The target is the ribonuclease P protein component from a Legionellales bacterium.

Target sequence: MTASYLREGFRFYNRLQRPTEFAAVFASNNKSSDEVFLFLARKNGTDIARLGVTVPKRHITKAVDRNRAKRIIRESFRLQKKKLKGMDVVVLVKKEINKNKSKYADALNRHWEKVTE

Starting nanobody, numbered sequentially along the chain: QVQLVESGGGSVQAGGSLRLSCAASGNGYSLDIVGWFRQGPGKEREGVASIFTSSGATYYTDSVKGRFTISQDNAKNTIYLQMNSLKPEDTAMYFCAGLSLPTSGSGGGNDYIYWGRGTQVTVSS

A model of the two together, with the target as the first chain:
């Protein structure tokens, strides 16, 4: 097998995959919300941070815009993975995200901080 | 939009049973996860039980395992919480909430978590 460079910092095991995992996070009382984002989080009993992202198709618009929102959230998650160790987090995007991604960096960081403490 | 309406709350003596219902209505949205939450006097809202509607997978918080059962009736668009062996500590306002996930290919409104208004459960000793 030729060596290939895997995408660093957001791997398959960093994704919420199983229905039971989502059900457990949903029953959590740990949340942070603003006009754009809803974060739900739960301790998962492991050393791994995991993320699920929801960007609804029906408000929408173009797949490129949904993919941009997911990318912004995943990039923010990658930078916080150490702090998020042992957490399962679901992020729900409640409305359209502006193309200027720096506008959301502080808001996302506040949410990560709130659900980790 | 999806509306969730809870019913079945009331007063009961310790050891008794109640069944809560959460009826979903709206313009054709699928809820992928439905959960029951409760908020006791002076306490934060806590999750009680949830069900992933497509597979039937369930979750229960430790304090209710073995006593509470979440179930669904797809024909009636209703989620139930059967509460047995009730204790005074179970006294709370009980809320139904629903979530649409991206992996199911559906979503709803500006908020993807829909909350009911709650139904009171009071357990006396």
């Amino acid at each position: 097998m030729t060596a290939s460079y895997l995408r660093e910092g957001f791997r398959f095991y960093n994704r919420l995959q199983r229905p039971t995992e989502f059900a457990a996070v949903f029953a959590s009382n740990n949340k942070s919300s603003d006009e754009v984002f809803l974060f739900l989080a739960r301790k998962n009993g492991t050393d791994i941070a995991r993320l699920g992202v929801t960007v609804p198709k029906r408000h929408i618009t173009k797949a490129v815009d949904r993919n941009r929102a997911k990318r912004i959230i995943r990039e923010s998650f990658r930078l916080q993975k150490k702090k998020l160790k042992g957490m399962d987090v679901v992020v729900l995007v409640k409305k359209e995200i502006n193309k200027n991604k720096s506008k959301y960096a502080d808001a996302l960081n506040r949410h990560w901080e709130k659900v980790t403490e | 939009q999806v509306q969730l309406v809870e019913s079945g709350g009331g007063s009961v003596q310790a050891g008794g049973s109640l069944r809560l219902s959460c009826a979903a209505s709206g313009n054709g949205y699928s809820l992928d996860i439905v959960g029951w939450f409760r908020q006791g006097p002076g306490k934060e809202r806590e999750g009680v039980a949830s069900i992933f509607t497509s597979s039937g997978a369930t979750y229960y918080t430790d304090s209710v395992k073995g006593r509470f059962t979440i179930s669904q009736d797809n024909a009636k668009n209703t989620i139930y919480l059967q509460m047995n062996s009730l204790k005074p500590e179970d006294t709370a306002m009980y809320f139904c909430a629903g979530l649409s996930l991206p992996t199911s290919g559906s979503g709803g409104g500006n908020d993807y978590i829909y909350w009911g208004r709650g139904t009171q459960v009071t357990v006396s000793s």

All structures and binding outcomes described here are computed predictions, not measurements.

The first variant combines F52Y in CDR2 with T103L and N110S in CDR3. F52 rests on target P19, T103 has no stable partner, and N110 grazes target H59. Introducing the three improves predicted binding, and this variant becomes the incumbent. The pose shifts: Y52 reaches target F22 as well as P19, L103 brushes target R58, and S110 forms a backbone hydrogen bond with target K94. Broader aromatic packing may help, although no single mutation can be credited.

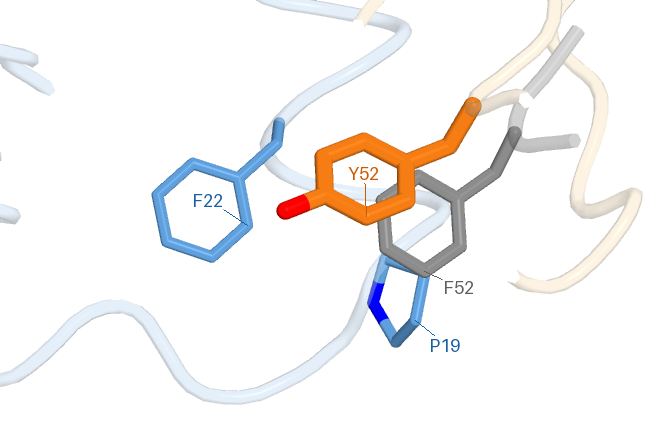
F52Y beside target P19 and F22, with the old side chain gray, the new one orange and target residues blue. Here and below, any dashes link polar atoms that lie close in one sampled model; a bond that most other predictions lack is treated as absent in the text.

Y59W enlarges a CDR2 ring that lies against target A23, A24 and A27. The variant falls far below the incumbent in predicted binding. No reliable pose emerges, which suggests that the bulkier indole fits poorly against this alanine-rich helix face.

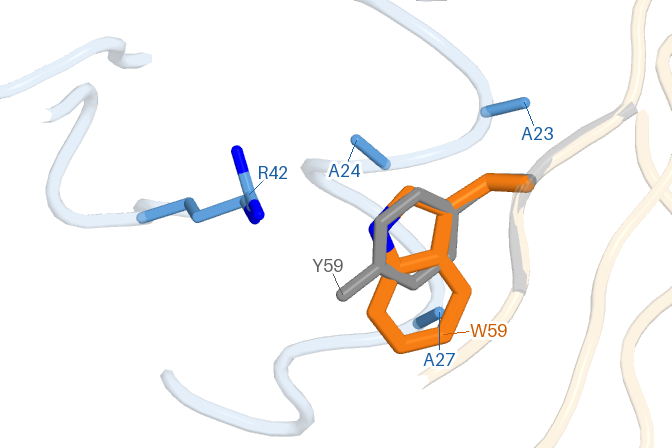
Y59W laid onto the earlier pose, with target A23, A24, A27 and R42.

Y52W and T58I alter CDR2, where Y52 covers target P19 and F22 and T58 skims target T20. Their effect on predicted binding is negative. W52 trades P19 for target T54, I58 still only skims T20, and binder S50 stops packing against target A23. The larger ring may unsettle the loop.

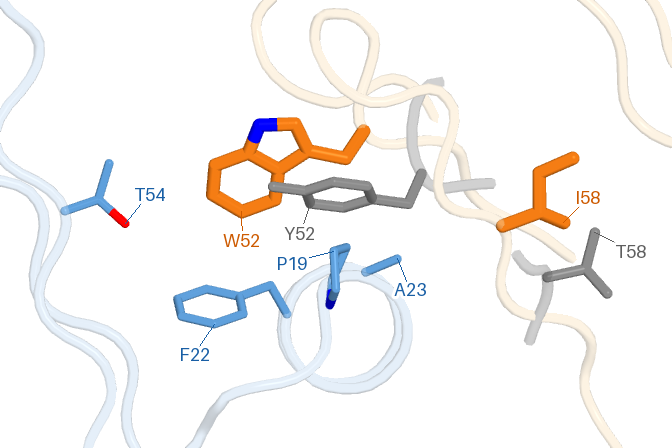
Y52W and T58I, with target P19, F22, A23 and T54.

V34L lengthens a CDR1 side chain in marginal contact with target F26. The result is an improvement in predicted binding, and L34 is carried forward. Its own contact stays marginal, while binder Y112 gains packing against target H59. The benefit may be indirect, through packing within the nanobody.

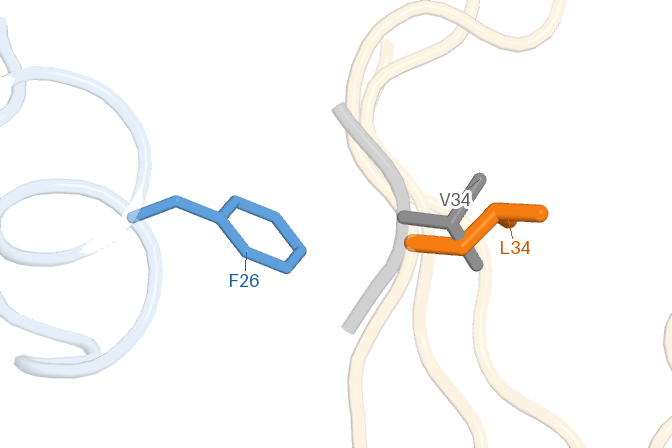
V34L near target F26.

S110Q replaces the CDR3 serine that shares a backbone hydrogen bond with target K94. The variant is predicted to underperform the incumbent. Q110 keeps that bond and adds another with target S33, but binder Y112 loses target H59. The added bond apparently does not repay the disturbance to the loop.

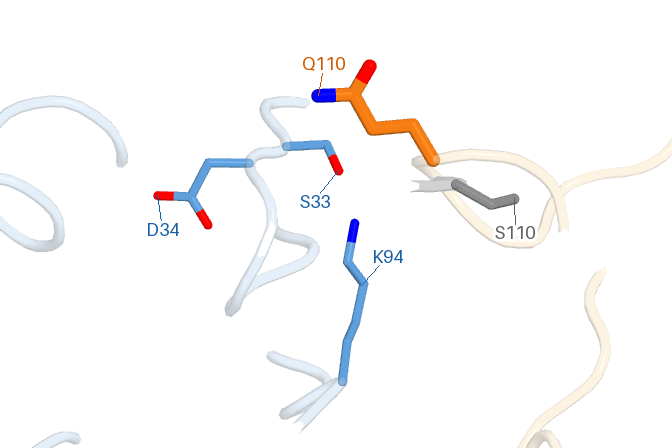
S110Q with target S33, D34 and K94.

G108R and Y112A both lie in CDR3. G108 brushes target E35 and K94, and Y112 packs against target H59, L92 and K94. The predicted effect is strongly negative. R108 finds no lasting partner, and A112 retains only L92. Losing the ring is a plausible cause, though arginine may also be unwelcome beside this basic surface.

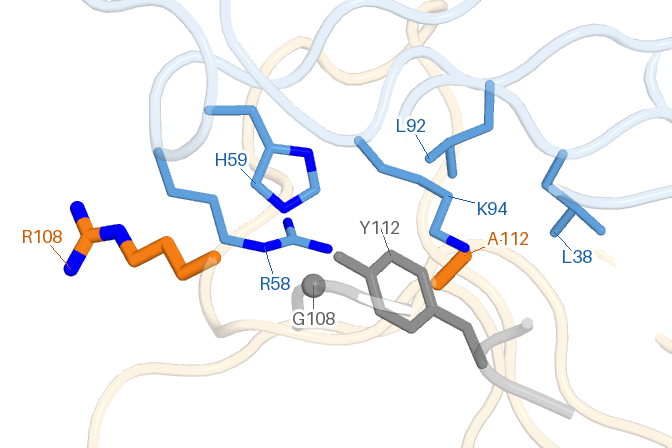
Y112A and G108R, with target L38, R58, H59, L92 and K94.

Also in CDR3, S100D changes a residue without a stable contact, and P102G changes one that shares a backbone hydrogen bond with target R58. Together they improve predicted binding, and both enter the incumbent. D100 forms a salt bridge with R58, while G102 only grazes target P56 and R58. Binder T58 gains a backbone hydrogen bond with target T20, although binder S110 loses its bond with target K94. Charge pairing probably helps, perhaps aided by the flexibility of glycine.

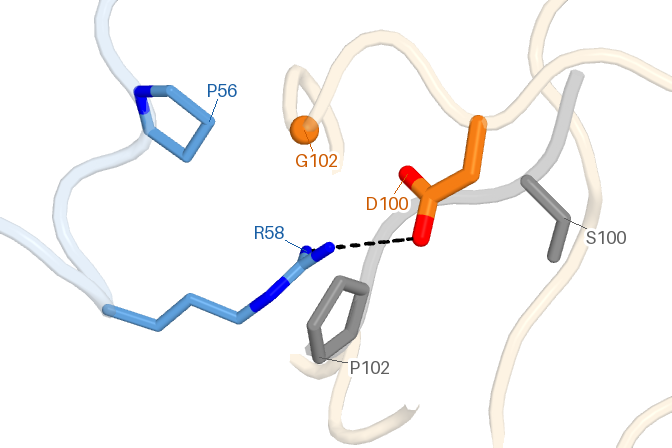
P102G and S100D with target P56 and R58, the old binder laid onto the new pose.

G35N adds a side chain in CDR1, where glycine lightly touches target F26, and Y59F removes the hydroxyl from the ring facing target A23, A24, A27 and R42. The pair is predicted to bind far less well than the incumbent. Yet F59 keeps all those partners, and N35 packs against F26 and target A27. The contacts do not explain the loss, though burying a polar amide could be costly.

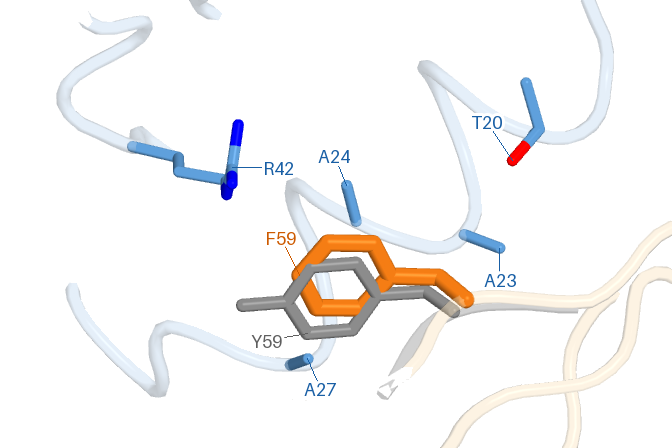
Y59F with target T20, A23, A24, A27 and R42.

S55R changes a CDR2 serine resting on target P19. Y112R accompanies it, replacing the tyrosine that now hydrogen-bonds to target H59 and packs against H59, L92 and K94. The effect on computed binding is severely negative. The model finds no dependable pose, possibly because a packing ring is lost and positive charge is added against an already basic protein.

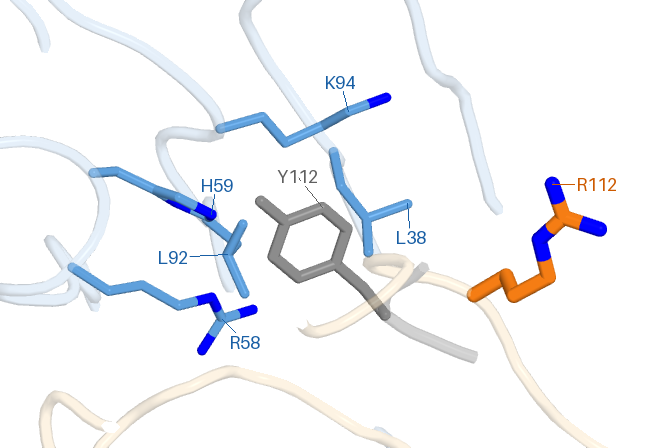
Y112R with target L38, R58, H59, L92 and K94.

L103N makes a polar residue of a CDR3 leucine that just reaches target T54. It brings no appreciable shift in predicted binding, and the incumbent stays. N103 has no stable contact, and binder L101 and Y112 lose packing against target T54 and H59, respectively. Position 103 appears peripheral.

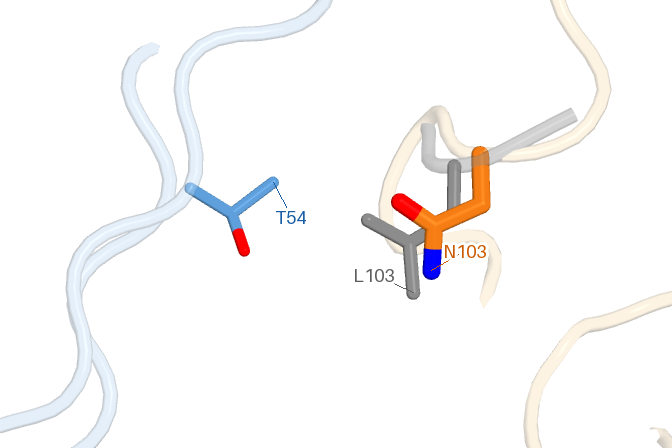
L103N near target T54.

Y52W now appears alone, replacing the tyrosine over target P19 and F22. It underperforms the incumbent in the prediction. W52 keeps both partners, but binder S55 loses P19 and binder T58 loses its bond with target T20. As in the earlier W52 variant, the extra bulk seems to be accommodated at the expense of CDR2 neighbours.

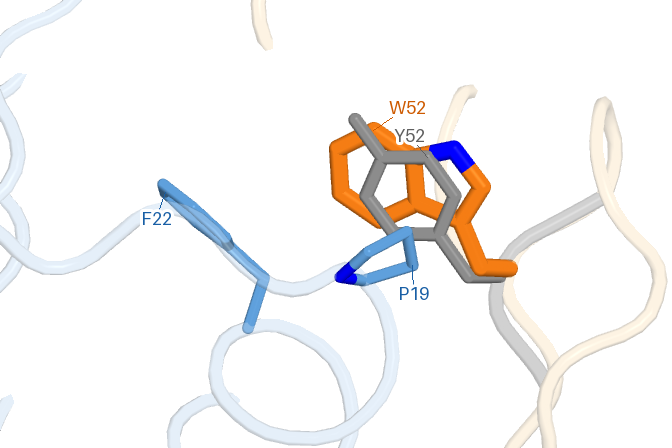
Y52W with target P19 and F22.

G35D, L101I and G102K come together. G35 grazes target F26, L101 packs against target T54 and shares a backbone hydrogen bond with it, and G102 skims target P56 and R58. Their predicted effect is strongly negative. With no credible pose the cause is uncertain, but a carboxylate near F26, a branched residue beside T54 and a lysine near R58 could each interfere.

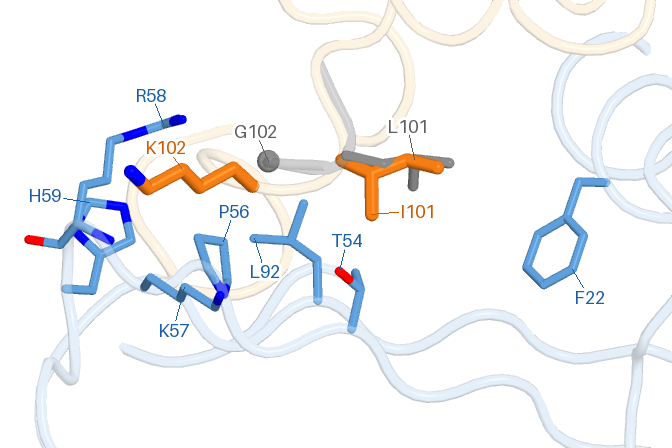
L101I and G102K laid onto the earlier pose, with target F22, T54, P56, K57, R58, H59 and L92.

I113P replaces the CDR3 isoleucine that lies against target L38. A steep decline in predicted binding follows. P113 contacts target F26 instead, while binder L99 loses target L40 and binder T58 loses its bond with target T20. Proline restricts the backbone and lacks an amide hydrogen, so it may distort the base of the loop.

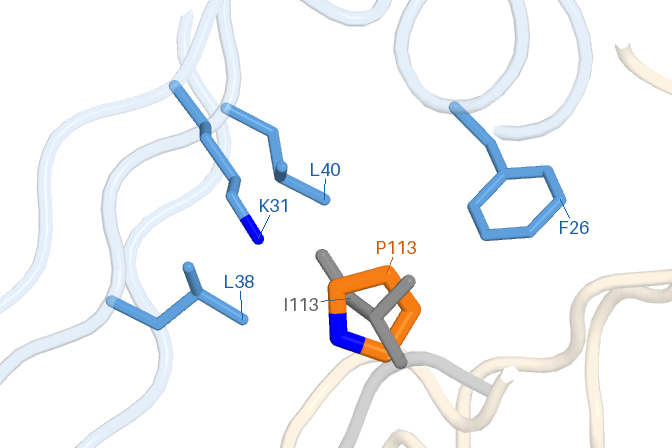
I113P with target F26, K31, L38 and L40.

A97W and G98F place large rings at the start of CDR3, where A97 packs against target F26 and G98 grazes it. The variant trails the incumbent by a wide predicted margin. The pose moves, W97 meets target A23, F98 has no stable partner, and binder I33 and F37 both lose F26. The rings probably crowd the space that F26 occupies.

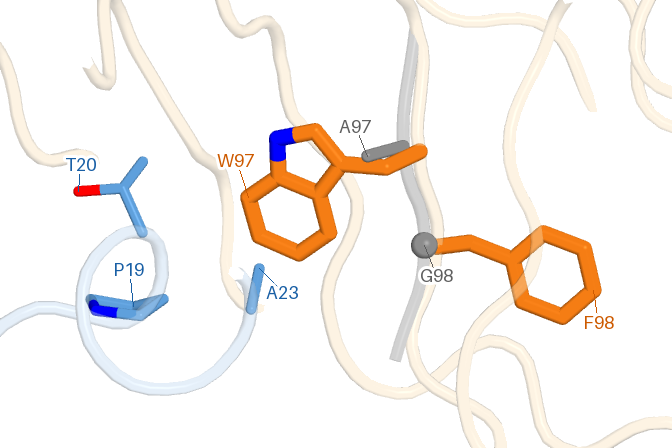
A97W and G98F with target P19, T20 and A23, the old binder laid onto the new pose.

G35N returns with G108S, changing glycines that lightly touch target F26 and R58, respectively. The effect on modelled binding is strongly negative. In a shifted pose, N35 brushes target P19, T20 and A23, S108 has no lasting contact, and binder I33 loses target F22, A23 and F26. Every variant with a side chain at 35 fares badly, suggesting little room there, although none isolates that mutation.

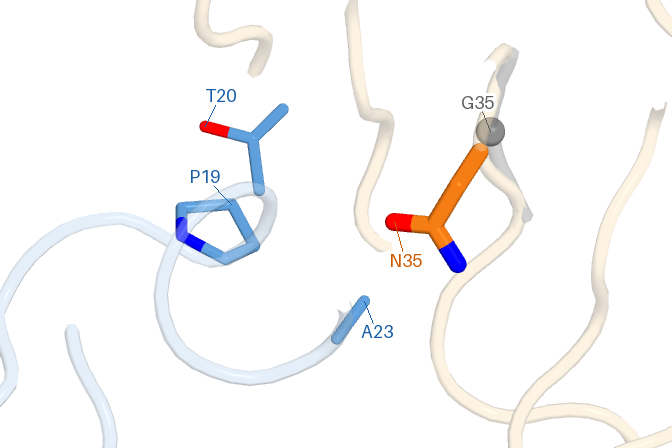
G35N with target P19, T20 and A23, the old binder laid onto the new pose.

L99I, G102S and Y112F all alter CDR3. L99 packs against target F26 and L40, G102 skims target P56 and R58, and Y112 engages target H59, L92 and K94. Predicted binding declines. I99 keeps only F26, S102 remains marginal, F112 has no stable contact, and the salt bridge from binder D100 disappears. The loop may depend on the shape of leucine or on the tyrosine hydroxyl that bonds to H59.

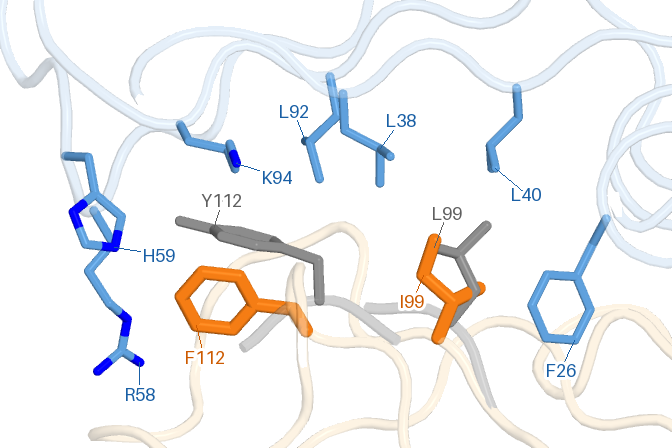
Y112F and L99I, with target F26, L38, L40, R58, H59, L92 and K94.

I33V shortens the CDR1 residue spanning target F22, A23 and F26. It comes with Y59F, facing target A23, A24, A27 and R42, and G102N, near target P56 and R58. The variant is predicted to fall well short of the incumbent. V33 keeps only F26, F59 retains its partners, and N102 packs against P56 and R58 and hydrogen-bonds to the latter. Reduced coverage of the helix may outweigh these gains, though Y59F, present in both this and an earlier poor variant, may contribute.

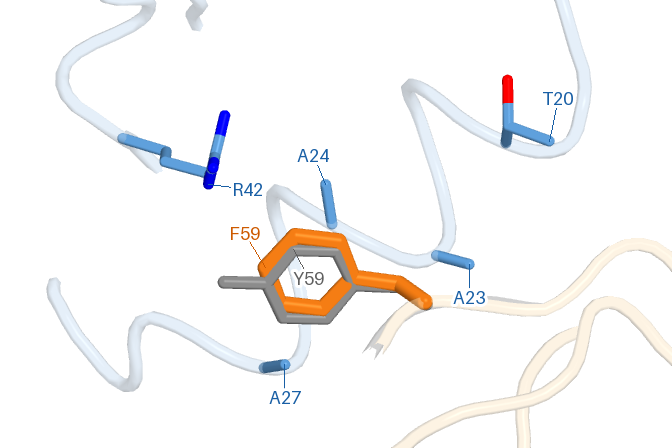
Y59F with target T20, A23, A24, A27 and R42.

I33P, Y52Q and G108I change residues that contact target F22, A23 and F26, target P19 and F22, and, faintly, target R58, respectively. Their effect on predicted binding is strongly negative. P33 keeps only F26, Q52 keeps only P19, and I108 has no stable partner. Binder G47 also loses its backbone bond with target A27. Both mutated residues facing F22 have let go of it, which probably loosens the hold on the helix.

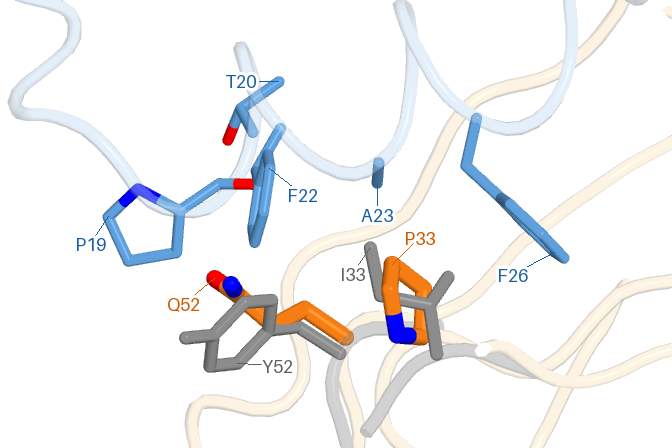
I33P and Y52Q, with target P19, T20, F22, A23 and F26.

The best design overall carries V34L, F52Y, S100D, P102G, T103L and N110S. It has a confidently modelled interface and is predicted to bind far better than the starting nanobody.

Final sequence: QVQLVESGGGSVQAGGSLRLSCAASGNGYSLDILGWFRQGPGKEREGVASIYTSSGATYYTDSVKGRFTISQDNAKNTIYLQMNSLKPEDTAMYFCAGLDLGLSGSGGGSDYIYWGRGTQVTVSS

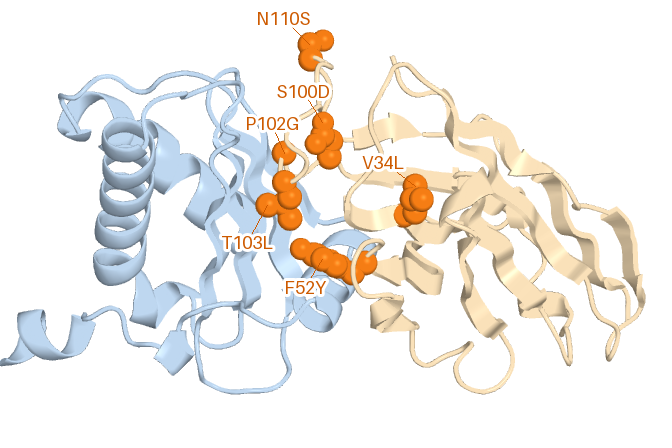
The final complex, with the target pale blue, the binder pale orange and side chains that differ from the start as orange spheres.

The predictions favor a close, largely hydrophobic fit around the target helix from P19 to A27. On the binder, this means isoleucine at 33, tyrosine rather than tryptophan at 52 and 59, and framework F37 against target F26. Small residues at binder positions 35, 97 and 98 appear to leave room for F26, and leucine is preferred to valine at 34. Binder G47, S50 and T58 secure the helix with hydrogen bonds involving backbone atoms.

In CDR3, the predictions favor nonpolar L99, L101 and I113 against target L40, T54 and L38, respectively. They also favor aspartate at 100, introduced with glycine at 102, to pair with target R58, and tyrosine at 112 against target H59, L92 and K94. Binder position 103 tolerates a polar residue. The changes to avoid are proline at 113, glutamine at 110 and, on the evidence of combined mutations, added positive charge, bulk around target F26 and reduced coverage of target F22.